The target was the putative bacterial toxin Y4kP, or possibly one domain of it. Its binding site was a largely helical surface, bordered by a strand and loops, where hydrophobic side chains lay among charged ones.

Target sequence: MSRKRIRWTLRALRRLDEIGAYIEKDDPDAAARVVARIGTAVDALAEYPASGRPGRIKSTRELVLADIPYIIPYRISRDVEILTVMHAHQQWPQVL

Starting minibinder, 63 residues: KIPKLLLELLKFFLKGLLAADEYDEEYAEFAGEVIKRAGMTKKQAKEYKKATKKEFDEEMARR

This is the structural model for those sequences.
Amino acid sequence: MSRKRIRWTLRALRRLDEIGAYIEKDDPDAAARVVARIGTAVDALAEYPASGRPGRIKSTRELVLADIPYIIPYRISRDVEILTVMHAHQQWPQVL
Amino acid sequence: KIPKLLLELLKFFLKGLLAADEYDEEYAEFAGEVIKRAGMTKKQAKEYKKATKKEFDEEMARR
Repeated sequence: MSRKRIRWTLRALRRLDEIGAYIEKDDPDAAARVVARIGTAVDALAEYPASGRPGRIKSTRELVLADIPYIIPYRISRDVEILTVMHAHQQWPQVL
Repeated sequence: KIPKLLLELLKFFLKGLLAADEYDEEYAEFAGEVIKRAGMTKKQAKEYKKATKKEFDEEMARR
């Protein structure tokens, strides 16, 4: 099976920006590292799209990061579509 | 000086544009916003886009 393309939704990219800005207030280098770490984890879905768990929302999956408290809801179609980025301890959005 | 956070974000948007079958105006618009927020000159933005494309092409060649 060939690699899937990773397609970041605008919502997911805005969430990355928000997360980075939040961390940057205390530690700018950590903010960059966390954003890069999330990107690396998502890139792996290109080769292993089914590696996340079944998502809370129908027809989605969730990539759960073990080393940082983030969960990445995504959907597999022709592409791997990154729907948003959630902090594990934040309230889940009502809709995706 | 350009914040590392904004450089990482820009890299994601640019690689998204390169991976697309068709031009994605939404990605391009957000990439432009990040460039503006980072205070990049036109020259800096051009060099970063070139470096990102090189990195993307190398990744694709290995796979």

Binding was never measured; every structure and outcome here was computed.

The first step paired the binder replacements K4→H and D21→F. K4, in helix 1, had formed a salt bridge with target D29, and D21, in the following loop, another with target R5. The variant was a far poorer predicted binder than the start and could not be placed reliably on the target. Losing either charge pair may have contributed.

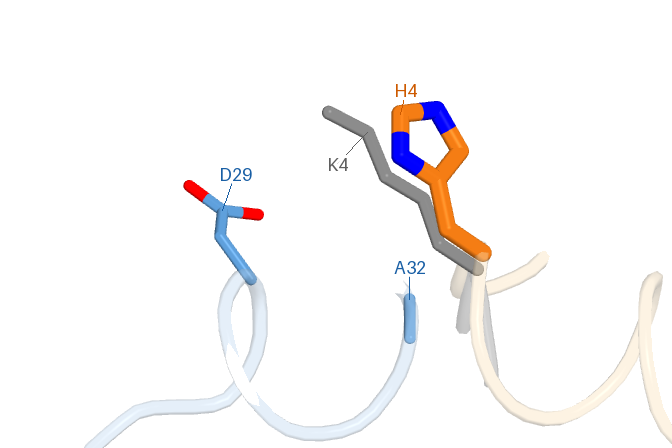
Binder K4→H beside target D29 and A32, with the old side chain gray, the new one orange and target residues blue. Dashes in these pictures mark polar contacts in a single prediction; a bond that most other predictions lack is treated as absent in the text.

Next came L9→Y with D21→V. Binder L9, in helix 1, had rested against target L16 and D17, while D21 paired with target R5. This was a poorer predicted binder, with no dependable pose. Crowding by tyrosine and loss of the loop's charge were both plausible causes.

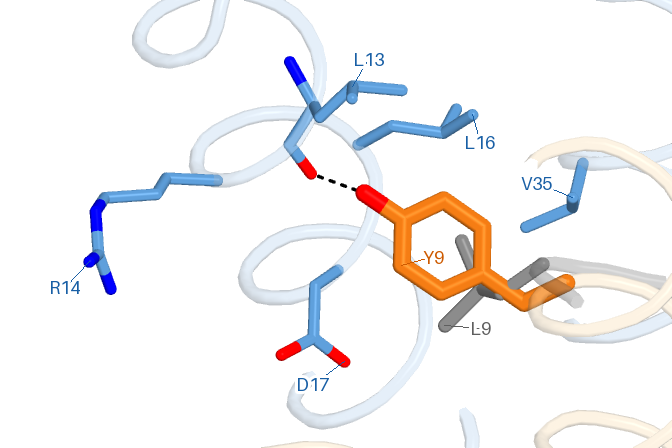
Binder L9→Y among target L13, R14, L16, D17 and V35.

In binder helix 2, F30→W enlarged a ring that lay over target L10, L13 and R14. Predicted binding was about the same. Tryptophan kept target L10 and R14 and exchanged L13 for D17, apparently an even trade, and it was not retained.

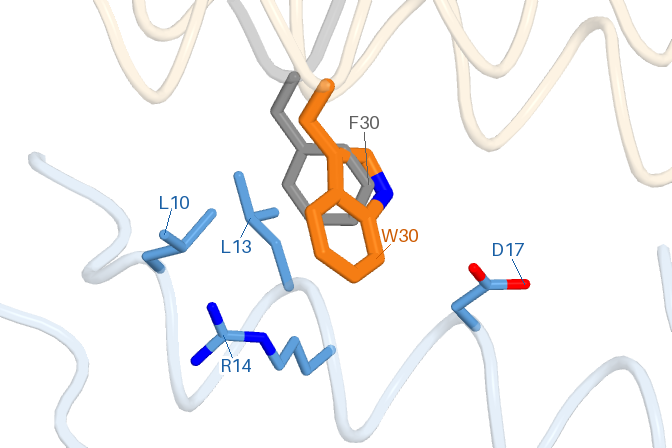
Binder F30→W with target L10, L13, R14 and D17.

The fourth step combined A19→Y and R63→E. The backbone of binder A19 had hydrogen-bonded to target R5, and the terminal R63 had touched the similarly charged target R3. The result was neither a better nor a poorer predicted binder. Y19 leaned on target R5 and E63 on R3, but binder D21 lost its salt bridge, so gains may have offset losses.

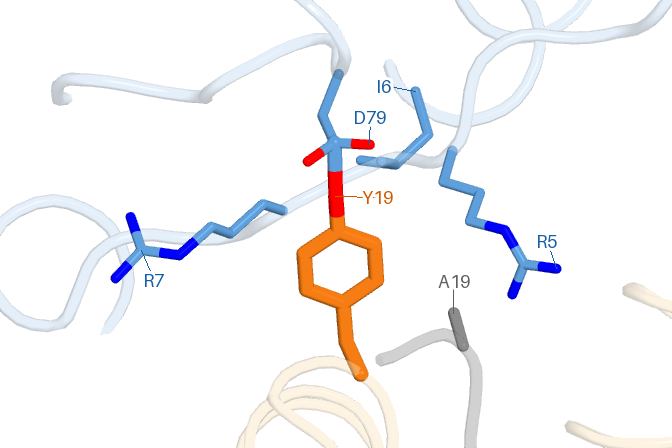
Binder A19→Y near target R5, I6, R7 and D79.

R37→K altered the helix 2 residue that paired with target D17, while R63→A trimmed the side chain next to target R3. Together they gave a poorer predicted binder whose placement was uncertain. Lysine may have been an inadequate substitute for arginine's longer reach and forked tip, though neither replacement was tested alone.

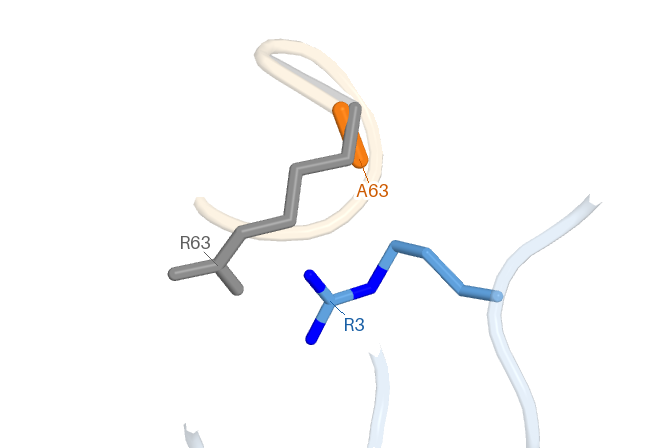
Binder R63→A beside target R3, with the variant laid onto the earlier design's pose.

L9→K and D21→K put positive charges where the binder had met target L16 and D17 and, at the loop, R5. Compared with the start, this was a poorer predicted binder. No clear pose emerged, but one lysine could have disturbed a hydrophobic contact and the other repelled the arginine.

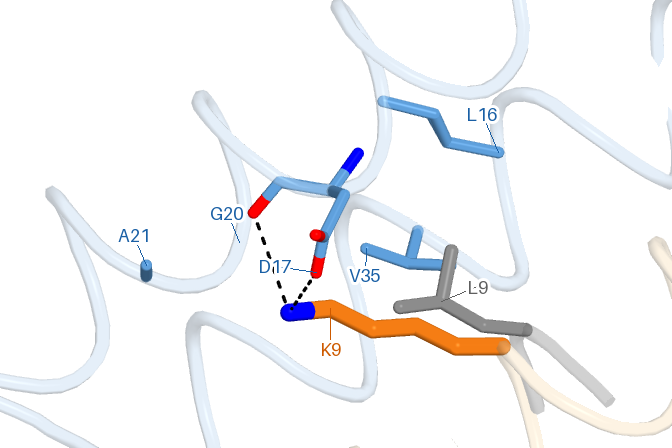
Binder L9→K among target L16, D17, G20, A21 and V35.

D21→Q alone exchanged the binder's acidic partner for target R5 for a longer, neutral amide. It made a far poorer predicted binder, without a trustworthy pose. Every variant replacing D21 had fared badly, suggesting that this position needed a carboxylate and that polarity was not enough.

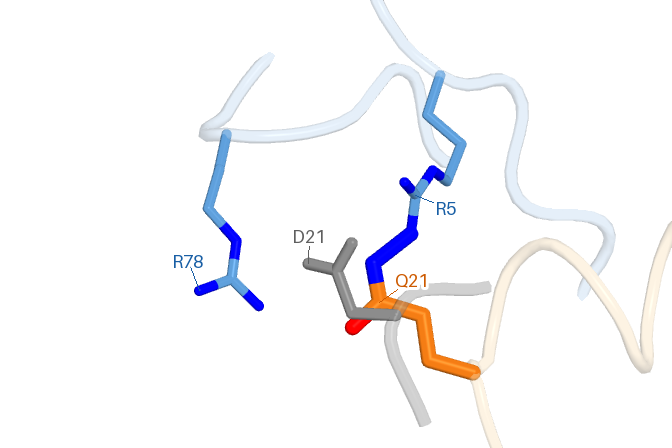
Binder D21→Q with target R5 and R78.

The eighth step made E8→V and F12→I in helix 1. Binder E8 had grazed target A32, V35 and A36, and F12 had pressed against L16, V35 and G39. This far better predicted binder became the best design so far. V8 settled against target V35 and A36, and I12 against W8 and L16. Compact, branched hydrophobic groups may have seated the helix more closely, although this step did not separate their effects.

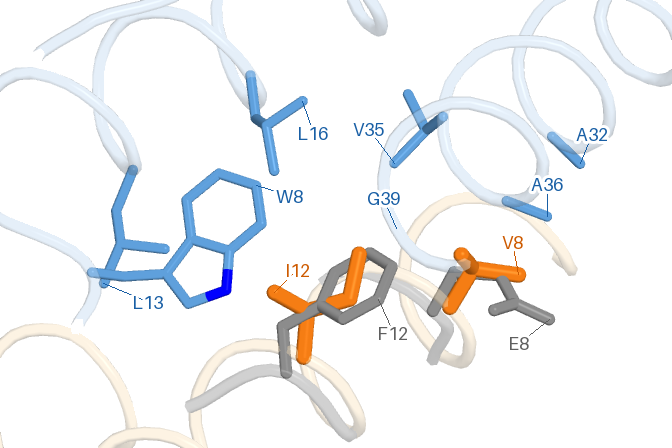
Binder F12→I and E8→V facing target W8, L13, L16, A32, V35, A36 and G39.

I12→L then moved a branch within the side chain touching target W8 and L16. The isomer was a poorer predicted binder. Leucine only skimmed target W8, L13 and L16, and added contacts from binder Y27 and F30 did not compensate. Shape seemed to matter here more than hydrophobicity alone.

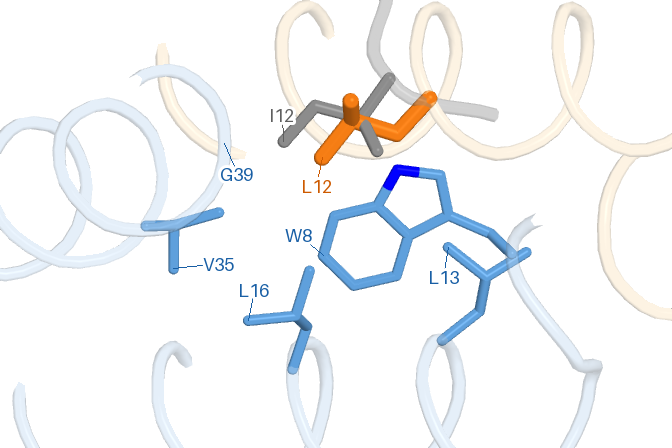
Binder I12→L with target W8, L13, L16, V35 and G39.

L5→K changed a helix 1 residue nestled among target G20, E24, A31, A32 and V35. A poorer predicted binder resulted. Lysine formed a salt bridge with target E24 but left V35, and binder L9, I12 and E26 also lost contacts. An exposed charge pair probably could not repay the looser packing.

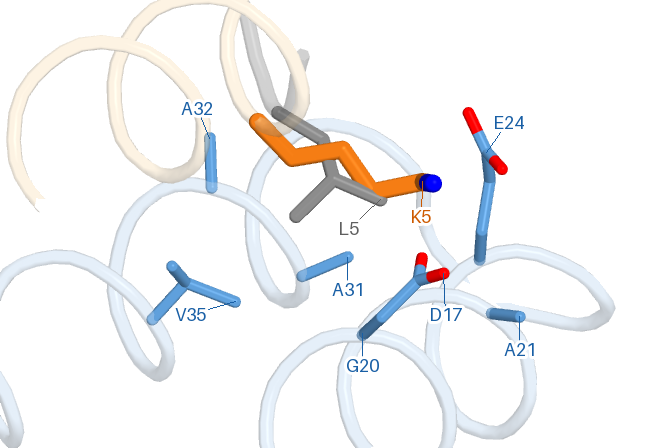
Binder L5→K near target G20, E24, A31, A32 and V35.

The same leucine was changed by L5→W, alongside G16→T at a helix 1 position without lasting target contact. The pair made a better predicted binder and was carried forward. W5 kept leucine's partners, reached target D17 and A21, and hydrogen-bonded to E24, while T16 brushed target W8. The broad indole plausibly suited the shallow surface left by glycine and alanines, but threonine's share remained unknown.

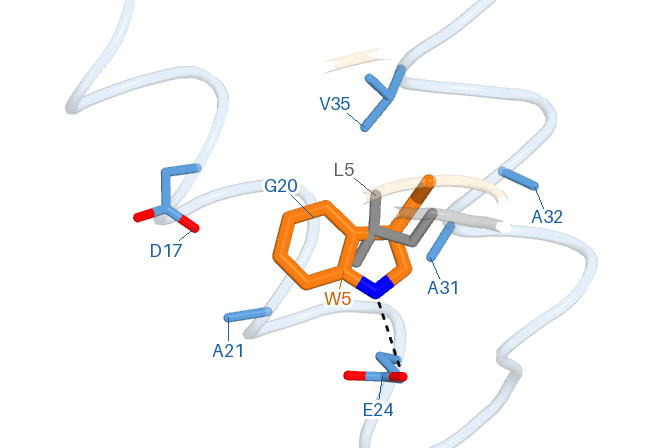
Binder L5→W with target D17, G20, A21, E24, A31, A32 and V35.

Step twelve joined K4→R to F30→Y. Binder K4 now lightly touched target A32, and F30 lay against L10, R14 and D17. The variant was a comparable predicted binder and was set aside. R4 met target A32 more fully and Y30 added a hydrogen bond to D17, which perhaps merely replaced bonds to water.

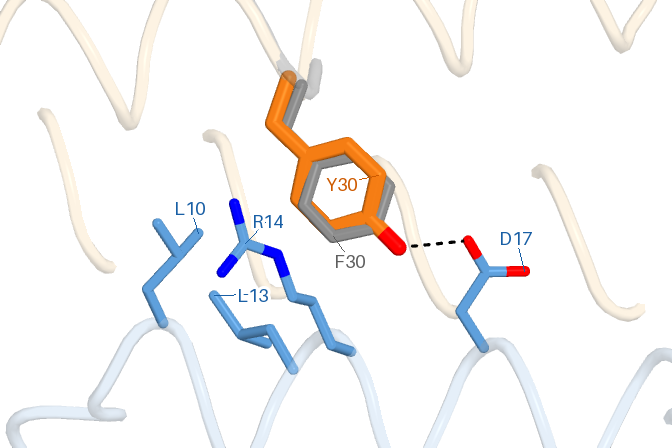
Binder F30→Y beside target L10, L13, R14 and D17.

L9→K was then paired with E26→W, changing the binder's contact with target L16 and D17 and a helix 2 contact with target L10. The outcome was a far poorer predicted binder with no reliable placement. Burying lysine's charge may have been costly, though tryptophan's bulk could also have interfered.

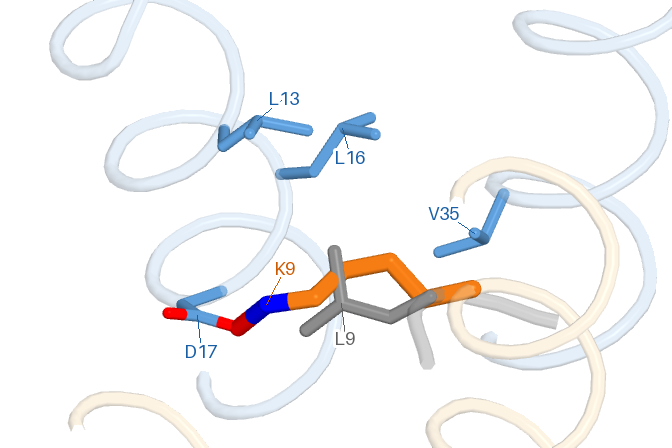
Binder L9→K with target L13, L16, D17 and V35.

T16→Y enlarged the binder residue at the edge of target W8. Predicted binding hardly moved, and threonine stayed. Tyrosine lay against target R7 and W8, but binder A19 lost its hydrogen bond to R5, and W5 and I12 lost some packing, possibly cancelling the gain.

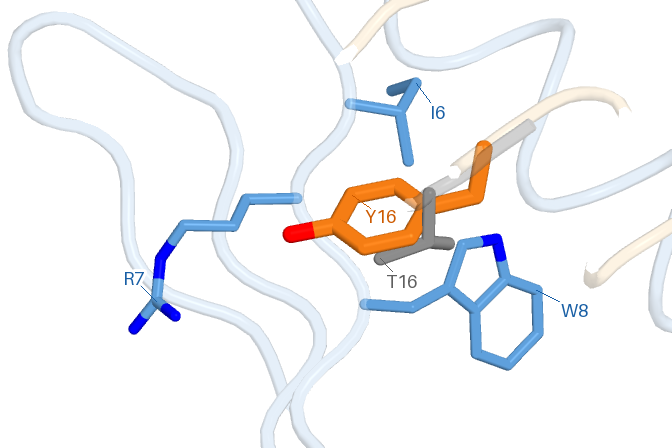
Binder T16→Y next to target I6, R7 and W8.

F13→A removed a helix 1 ring that had rested on target L13. This was a better predicted binder and became the best design so far. Alanine scarcely reached target L13, but binder F30 regained contact with it. The smaller residue may have relieved crowding or steadied the helix; the contacts alone did not settle why.

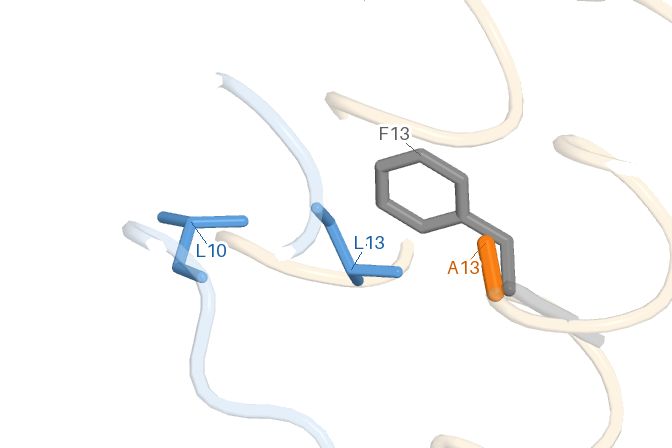
Binder F13→A beside target L10 and L13.

V8→E restored glutamate where valine had touched target V35 and A36, and Q44→E changed a helix 3 residue with no stable target contact. The two gave an equivalent predicted binder and were not kept. E8 still met target A36, while E44 stayed uninvolved. This tolerance hinted that F12→I had mattered more in the eighth step, although the background had since changed.

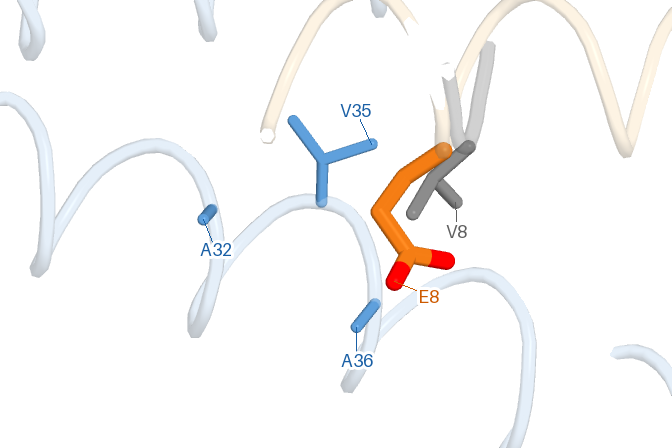
Binder V8→E facing target A32, V35 and A36.

E26→K reversed the charge of the binder residue lying against target L10. The variant was about as good a predicted binder, and glutamate remained. Lysine kept the contact, which probably relied on the hydrocarbon stem common to both side chains.

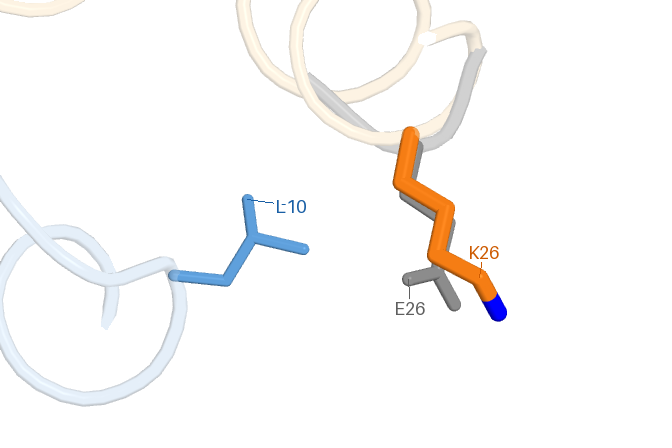
Binder E26→K next to target L10.

The best design overall came from the fifteenth step and carried L5→W, E8→V, F12→I, F13→A and G16→T. It was a far better predicted binder than the start, with a confidently modelled interface.

Final sequence: KIPKWLLVLLKIALKTLLAADEYDEEYAEFAGEVIKRAGMTKKQAKEYKKATKKEFDEEMARR

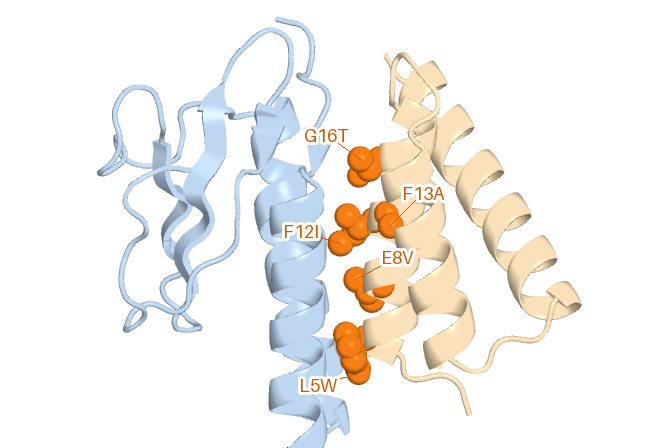
The whole final complex, with the target pale blue, the binder pale orange and side chains that differ from the start as orange spheres.

The predictions favored a closely fitted hydrophobic face on binder helix 1: a broad W5 over target G20, A21 and A31, L9 against target L16, a branched I12 against target W8 and L13, and a small residue at position 13. On helix 2, Y27 hydrogen-bonded to the target backbone and an aromatic residue at position 30 covered target L10 and R14. Complementary charges surrounded this core, with binder D21 meeting target R5 and R78, E33 meeting target R14, and R37 meeting target D17. Binder positions 8, 16 and 26 allowed some variation. The predictions argued against removing the acid at 21, placing lysine at 5 or leucine at 12 and, less certainly, replacing L9 or R37.